Q: The target is a DUF2695 domain-containing protein from Bacteroidota: MPPKEEKQQRRQLHKERAQKDKMEFLRNLPLAQQTITDLFDNLDSELEFNGCEHDYTLTDRFLALQEIKLTDQMIEWFQDNGGYCDCEILWNIEEKFE

The starting antibody Fv, numbered sequentially along each chain, is: VH: QVQLVQSGAEVKKPGSSVKVSCKASGGTLSSSPVSWVRQAPGQGLEWMGWIRARTGRTNYAQKFQGRVIITADESSNTAYMELNSLKSEDTAVYYCAKDPGSSLSTPGSDLSQVLVIWGQGTMVTVSS VL: DIVLTQTPLSLPVSLGDQASISCRSSQSLVHSGGNIYLHWYLQKPGQSPKLLIYKVSNRLSGVPDRFSGSGSGTDFTLKISRVEAEDLGVYFCSQLHGRPRWTFGAGTKLELK

A model of the two together, with the target as the first chain:
């Protein structure tokens, strides 16, 4: 039995699953992808000097400037992805877009 | 499987600058932020700052603000840390470190913001 | 900034002893979602730090089960149930909370008597 060929097949299957998962993740965003990535840049700047209030104050402010209301559906999406506050949105969610 | 390989040891004079490189292999530099951490001989670990290669955004520890410049070159998969106005107390081993990045099919976010992958370290000696 | 205070700074042991290392934070490390970003590293002489325990109590894959982490709020503990020769070195706690800045404890040197 050629174990090198079986390892390569497993790696290919993992790669295909990861690509499918990424496509599904991006298909189900609650905001335009550019708006979300702009949010990360804004949070990085705003959190640098003041830290986190352990709520969504900075996210809500950013979205309001974009004329977007922070909805319960958006909050649920943040929390499903590990973002329970402004700092966790940046820390835990941004890497999913990398 | 990501590996970080750093540039070689350097001996510097006070007042000069040093630029240490950190090349990623087995993955992309942009998969997660790259941190720089230093350790003076016999001392503890001191975080200096980080960079998000995808955006170029940096964050520096207050102690190093104004003296450290962290950059990244995605085409060469390499991050850099430059420390200016060197003093003898800057003698240390300098490390780059990063988390393994997120995977949507596994709970890769468990290790988000956990410095798991470390370079081998670069000794920088500043002679008085 | 958040300060991590480790005790003891030096811990002499015999092989087979139980060891316990404390890390105390100047502020609570609990995030609103319940996460605590407190981690433990071992650094052996001449080597880079190696992660052992992440987020208080989770062993990294490959870390022996004789290592355990516990705690909440401001007080955290790393325990080694039976010290082996490969466990000798310096242990650091680290944290990330609020601001995007890591801090480290000063370290605890685990060494033979």
């Amino acid at each position: 039995m050629p174990p090198k060929e079986e390892k390569q097949q497993r790696r290919q299957l993992h790669k295909e699953r990861a690509q499918k998962d990424k496509m599904e993740f991006l298909r189900n965003l609650p905001l335009a992808q550019q708006t979300i990535t702009d949010l990360f840049d804004n949070l990085d700047s705003e959190l640098e000097f003041n830290g986190c209030e352990h709520d969504y104050t900075l996210t809500d402010r950013f979205l309001a400037l974009q004329e977007i209301k922070l909805t319960d559906q958006m909050i649920e999406w943040f929390q499903d992805n590990g973002g329970y506050c402004d700092c966790e949105i940046l820390w835990n969610i941004e890497e999913k877009f990398e | 499987q990501v590996q970080l390989v750093q540039s070689g040891a350097e001996v510097k004079k006070p007042g000069s600058s040093v630029k240490v490189s950190c090349k990623a292999s087995g993955g992309t530099l942009s998969s997660s932020p790259v941190s720089w951490v230093r350790q003076a001989p016999g001392q503890g670990l001191e975080w200096m700052g980080w960079i998000r290669a995808r955006t170029g955004r940096t964050n520096y520890a207050q102690k190093f603000q104004g003296r450290v410049i962290i950059t990244a070159d995605e085409s060469s998969n390499t991050a850099y840390m430059e420390l200016n106005s060197l003093k003898s107390e800057d003698t240390a081993v300098y490390y780059c470190a990063k988390d393994p990045g997120s995977s949507l099919s596994t709970p890769g976010s468990d290790l988000s913001q956990v410095l798991v992958i470390w370079g081998q370290g670069t000794m920088v000696t500043v002679s008085s | 900034d958040i300060v991590l205070t480790q005790t003891p700074l030096s811990l002499p042991v015999s092989l087979g002893d139980q060891a316990s290392i404390s890390c105390r934070s100047s502020q609570s490390l609990v995030h609103s979602g319940g996460n605590i970003y407190l981690h433990w590293y071992l650094q052996k002489p001449g080597q880079s730090p190696k992660l052992l325990i992440y987020k208080v109590s989770n062993r990294l894959s490959g870390v022996p089960d004789r290592f355990s982490g516990s705690g909440s709020g401001t007080d955290f503990t790393l325990k080694i149930s039976r010290v082996e020769a490969e466990d000798l070195g310096v242990y650091f706690c680290s944290q990330l909370h609020g601001r995007p800045r890591w801090t480290f404890g000063a370290g605890t040197k685990l060494e033979l008597k």

A: All structures and outcomes here are computational predictions, not measurements.

Q: What does heavy S32D with light L96Y do?

A: It is predicted to weaken binding greatly. Originally, light Leu96 rests against target Trp91 and heavy Ser32 grazes target Glu95. The mutant cannot be placed reliably, so the cause is unclear.

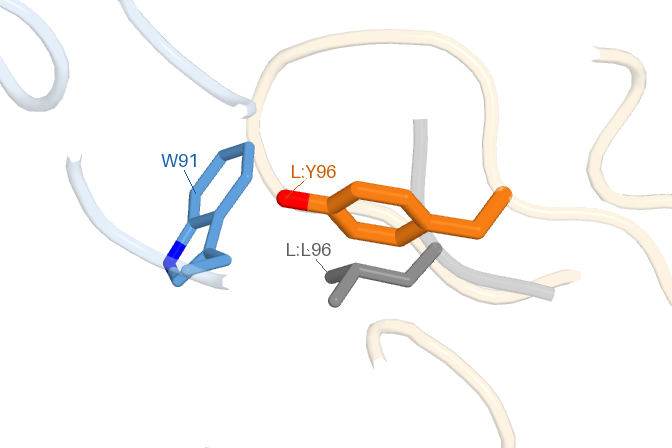
Light L96Y beside target Trp91, with the old side chain gray, the new one orange and the target blue. Only one of the repeated predictions is pictured each time, with dashes for its possible hydrogen bonds; the discussion ignores those that don't recur across predictions.

Q: And heavy R52N/L104H/Q113R?

A: This mutant is expected to be a weaker binder. It replaces heavy Arg52, which forms a salt bridge with target Glu94; heavy Leu104, which lies against target Asp21, Lys22, Phe25 and Lys96; and heavy Gln113, which hydrogen-bonds to the target's Trp91 backbone. Its own contacts are too uncertain to interpret.

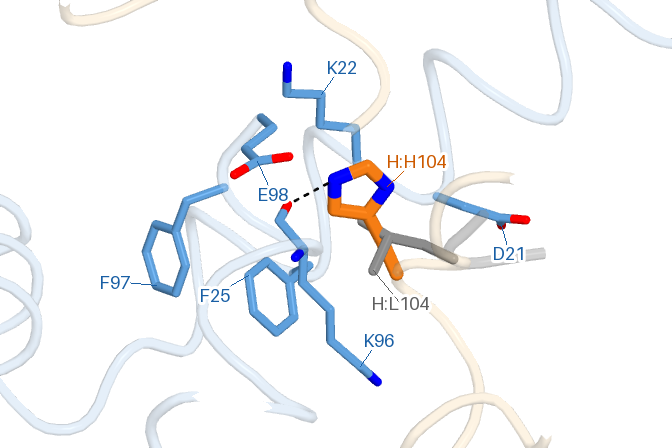
Heavy L104H with target Asp21, Lys22, Phe25 and Lys96.

Q: What about heavy S32G/L104F?

A: The pair is predicted to strengthen binding and becomes the current lead. Heavy Phe104 keeps leucine's contacts and adds target Ala18, while heavy Gly32 makes a backbone hydrogen bond to target Glu98. The larger ring may cover its patch better, offsetting two polar contacts lost elsewhere, but either mutation could be responsible.

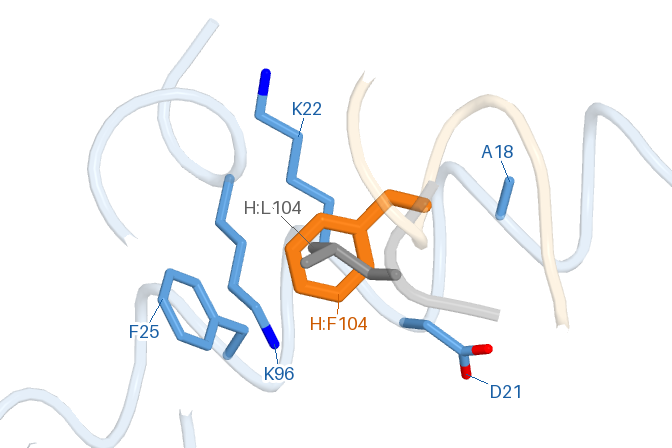
Heavy L104F with target Ala18, Asp21, Lys22, Phe25 and Lys96.

Q: How does light Y37D fare on that lead?

A: It is expected to reduce affinity. Light Tyr37 hydrogen-bonds to target Glu88 and Asn92 and leans on Trp91. Aspartate loses these contacts and puts a negative charge near target Glu88, which probably repels it.

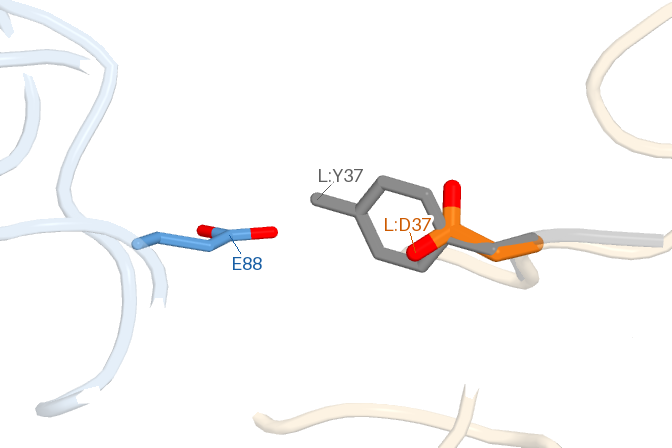
Light Y37D near target Glu88, with the old binder overlaid on the new pose.

Q: And light R99K?

A: Predicted binding is essentially unchanged, so the current lead stays. Light Arg99 hydrogen-bonds to the backbone of target Glu48, whereas lysine rests on target Gly51. Both are positive, and the trade seems even.

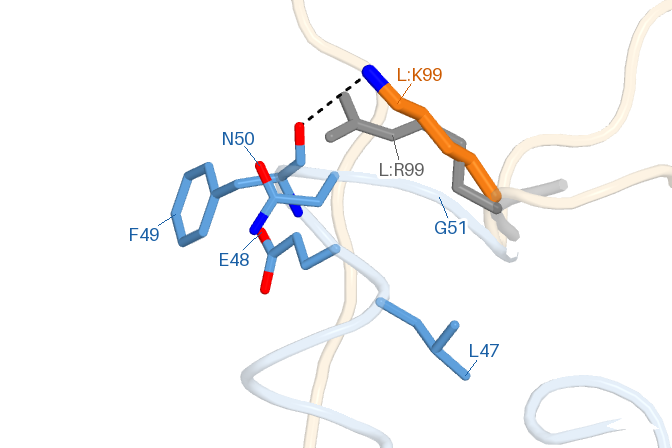
Light R99K beside target Leu47 through Gly51.

Q: What happens with heavy F104Y and light Y37L?

A: Together they are predicted to diminish binding. Heavy Tyr104 loses phenylalanine's packing against target Ala18 and Phe25, perhaps because its hydroxyl suits these nonpolar neighbors poorly. Light Leu37 cannot reproduce tyrosine's hydrogen bonds and makes no lasting contact.

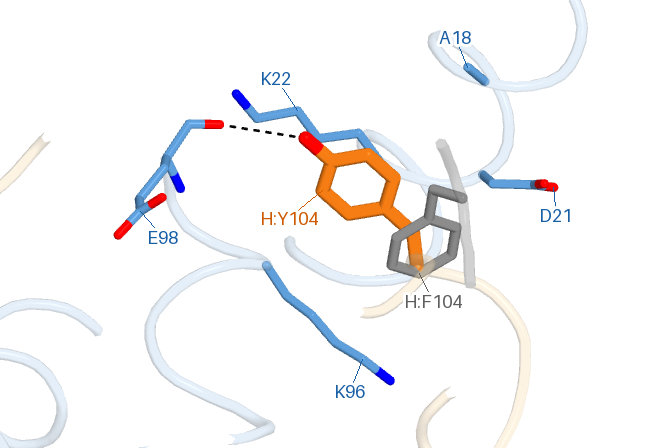
Heavy F104Y near target Ala18, Asp21, Lys22 and Lys96, with the old binder overlaid on the new pose.

Q: What of heavy T106S/V116A with light S32G?

A: This is expected to enhance affinity, and all three mutations carry forward. Neither heavy position steadily touches the target, before or after. Light Ser32 hydrogen-bonds to the backbones of target His54 and Tyr84, which glycine only brushes. However, light Gly98 gains a backbone hydrogen bond to target Trp91, and light Arg99 gains a salt bridge and hydrogen bond with target Asp44. Glycine may let the light loops settle differently, though its effect is not isolated.

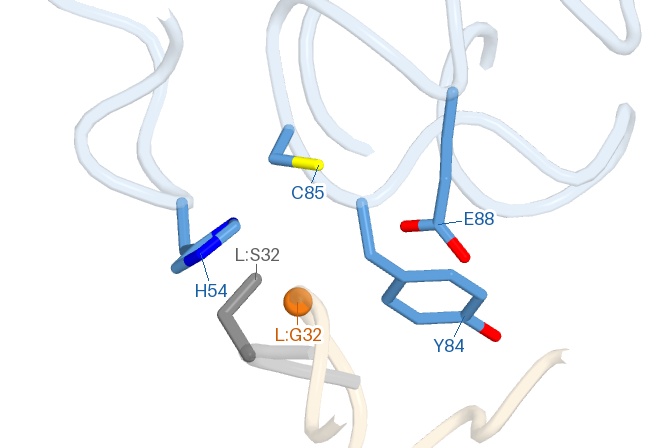
Light S32G with target His54, Tyr84, Cys85 and Glu88.

Q: And light G32S/G33A/H97D?

A: A weaker binder is expected. Light Ser32 and Ala33 add contacts with target His54 and Tyr84, and light Asp97, like histidine, only skims target Trp91. But light Gly98 and Arg99 lose their links to target Trp91 and Asp44, which may matter more.

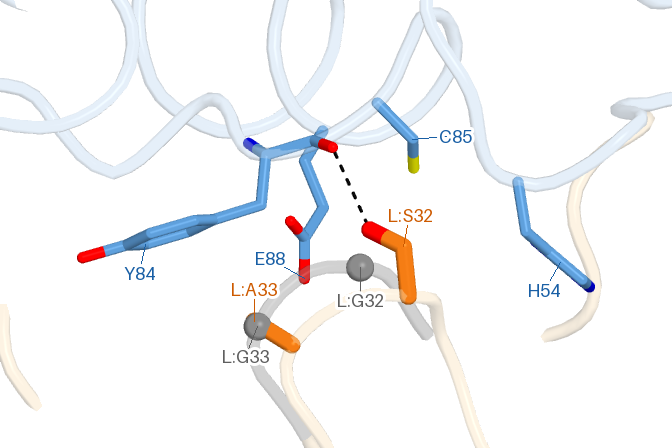
Light G32S/G33A with target His54, Tyr84, Cys85 and Glu88.

Q: How about heavy G32N with light G32S/R99K?

A: That is predicted to diminish binding sharply. Heavy Asn32 hydrogen-bonds to target Glu95 instead of Glu98, and light Ser32 again reaches target Tyr84. Light Lys99 loses arginine's salt bridges to target Asp44 and Glu48. Arginine does more in this lead than in the earlier one, so the once neutral swap may now be costly.

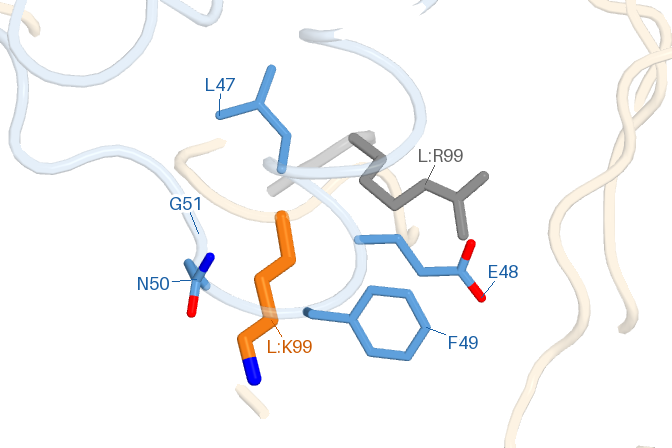
Light R99K near target Leu47 through Gly51, with the old binder overlaid on the new pose.

Q: What does heavy G32N/F104Q/S112Y do?

A: It is expected to be a much weaker binder. In the current lead, heavy Gly32 and Ser112 hydrogen-bond to target Glu98 and Asn92, respectively, and heavy Phe104 covers the patch around target Phe25. Losing the ring or crowding the small positions could hurt, but no dependable pose emerges to say which.

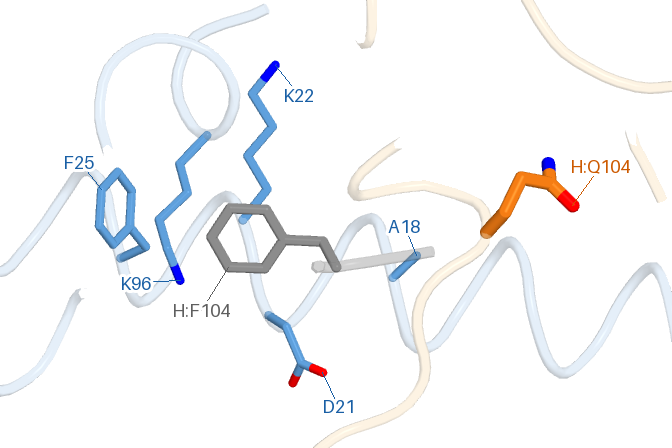
Heavy F104Q overlaid on the earlier design's pose, near target Asp21, Lys22, Phe25 and Lys96.

Q: And heavy R52I alone?

A: Predicted binding weakens greatly. Heavy Arg52 forms salt bridges with target Glu94 and Glu98, while isoleucine hardly reaches Glu94. This acidic patch appears to need a long, positive side chain.

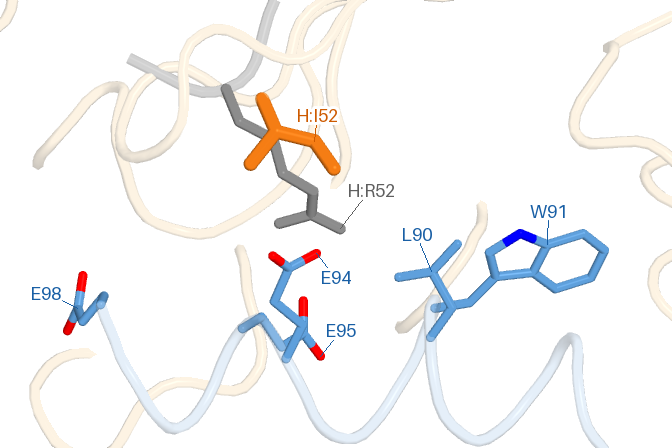
Heavy R52I with target Glu94, Glu95 and Glu98.

Q: What about heavy R57G/S105I?

A: The pair is expected to reduce affinity substantially. Heavy Arg57 pairs with target Asp41, Asp44 and Glu94, and glycine loses all three. Heavy position 105 merely shifts from grazing target Ala18 to grazing Asp21, so the missing arginine is the likelier cause.

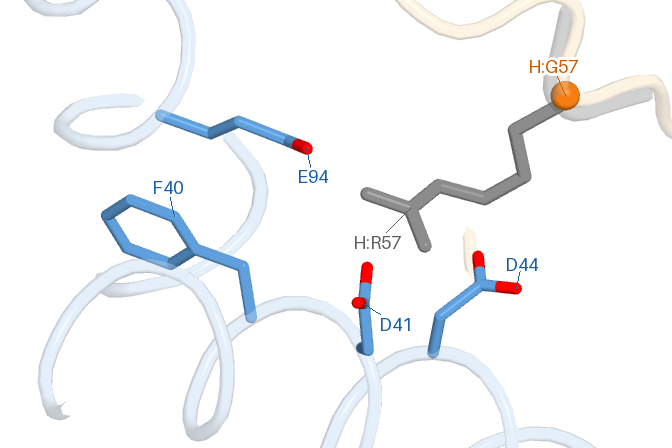
Heavy R57G with target Phe40, Asp41, Asp44 and Glu94.

Q: And heavy S30T/R52T?

A: A far weaker binder is expected. Heavy position 30 skims target Glu98 either way, but heavy Thr52 has no steady contact to replace arginine's salt bridges. As with isoleucine, lost charge and reach probably explain it.

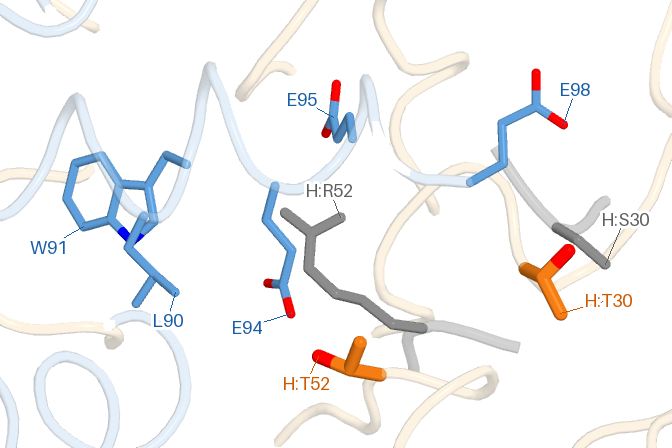
Heavy S30T/R52T with target Glu94, Glu95 and Glu98.

Q: How does heavy D99N fare?

A: It is predicted to boost binding and joins the current lead. Heavy Asp99 sits near target Glu95, another negative charge. Asparagine is similar in size but neutral and makes no steady target contact, so the gain probably comes from relieving repulsion.

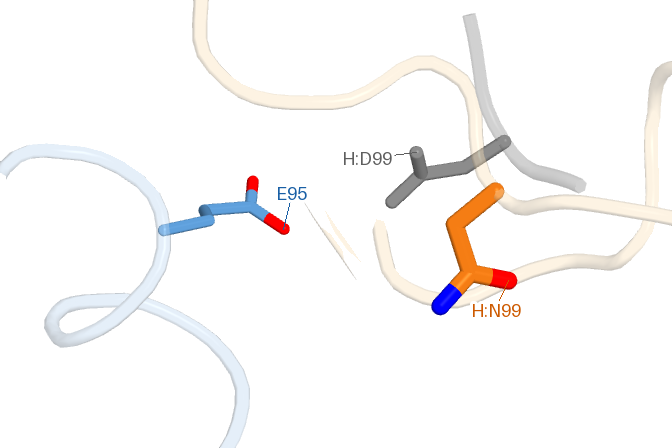
Heavy D99N beside target Glu95.

Q: What happens with light Y37E/P100L?

A: This is predicted to weaken binding. Light Leu100 extends proline's contact with target Trp91 to Cys87 and Leu90, but light Glu37 loses tyrosine's hold on target Glu88, Trp91 and Asn92. The added packing apparently cannot compensate.

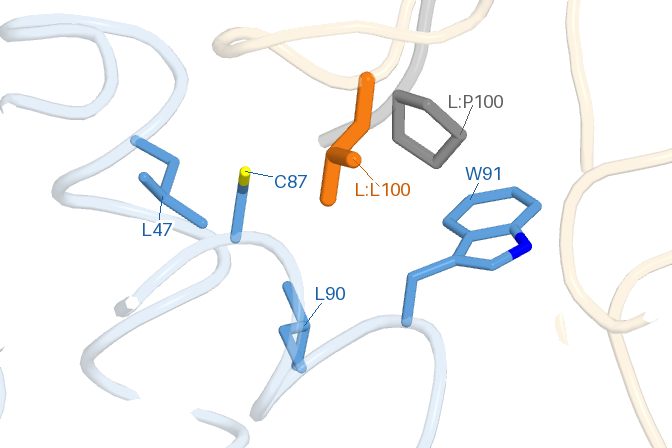
Light P100L with target Leu47, Cys87, Leu90 and Trp91.

Q: And light G32H?

A: Expected affinity falls steeply. In the current lead, the backbone of light Gly32 hydrogen-bonds to target Glu88. Histidine lies against target Tyr84 instead, and hydrogen bonds from light Gly98 to target Trp91 and heavy Gln113 to target Asn92 disappear. Its bulk may disturb the surrounding fit.

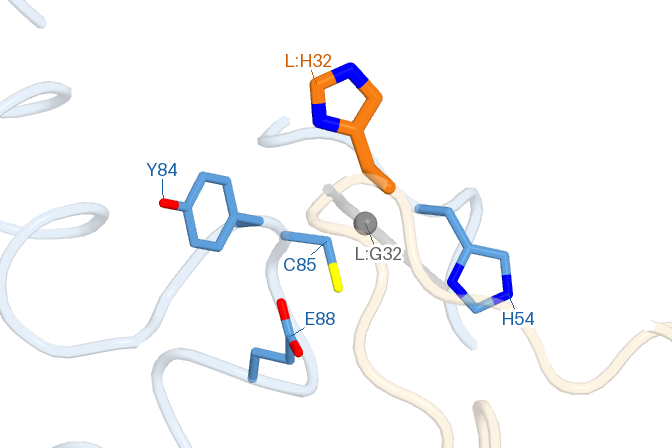
Light G32H with target His54, Tyr84, Cys85 and Glu88.

Q: What about heavy R54P/N59D with light L96F?

A: The mutant is predicted to diminish binding greatly. Heavy Pro54 still touches target Glu98 but loses arginine's hydrogen bond to its backbone. Heavy Asp59 loses asparagine's faint contact with target Glu48, and light Phe96, like leucine, rests on target Trp91. A stiffer, less positive heavy loop may suit this acidic surface poorly, though no single mutation can be blamed.

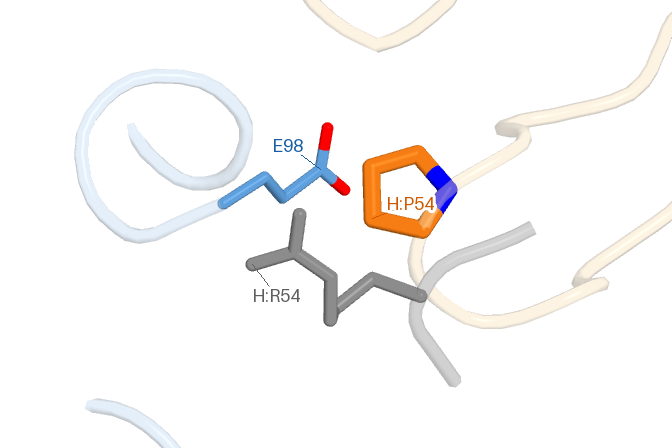
Heavy R54P beside target Glu98.

Q: Which design comes out best overall?

A: The one carrying heavy S32G/D99N/L104F/T106S/V116A and light S32G. It is expected to be a much stronger binder than the start, and its interface is confidently modelled.

Its sequence is: VH: QVQLVQSGAEVKKPGSSVKVSCKASGGTLSSGPVSWVRQAPGQGLEWMGWIRARTGRTNYAQKFQGRVIITADESSNTAYMELNSLKSEDTAVYYCAKNPGSSFSSPGSDLSQVLAIWGQGTMVTVSS VL: DIVLTQTPLSLPVSLGDQASISCRSSQSLVHGGGNIYLHWYLQKPGQSPKLLIYKVSNRLSGVPDRFSGSGSGTDFTLKISRVEAEDLGVYFCSQLHGRPRWTFGAGTKLELK

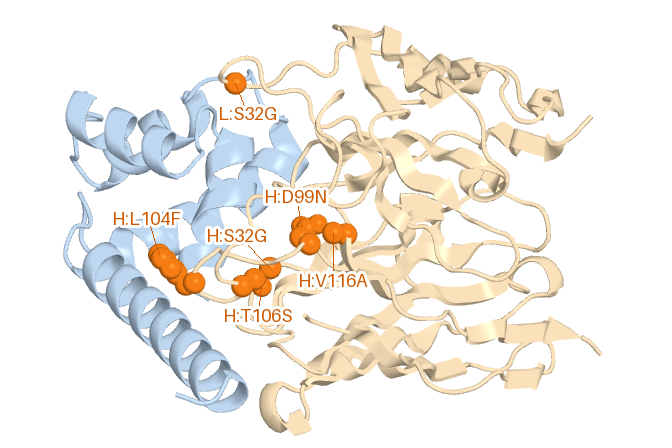
The final complex, with the target pale blue, the binder pale orange and side chains that differ from the start as orange spheres.

Q: What does this target want from a binder?

A: The predictions favor arginines facing its acidic surface: heavy Arg52 and Arg57 against target Asp41, Asp44, Glu94 and Glu98, supported by heavy Arg54 at target Glu98 and light Arg99 at target Asp44 and Glu48. They also favor two aromatic residues: heavy Phe104 by target Phe25, and light Tyr37, which combines packing against target Trp91 with hydrogen bonds to Glu88 and Asn92. Glycine appears to suit position 32 of both chains, and neutral asparagine suits heavy position 99.

They disfavor acidic side chains near target Glu88 or Glu95, bulk at light position 32, and giving up salt bridges or hydrogen bonds for extra packing around the light loops.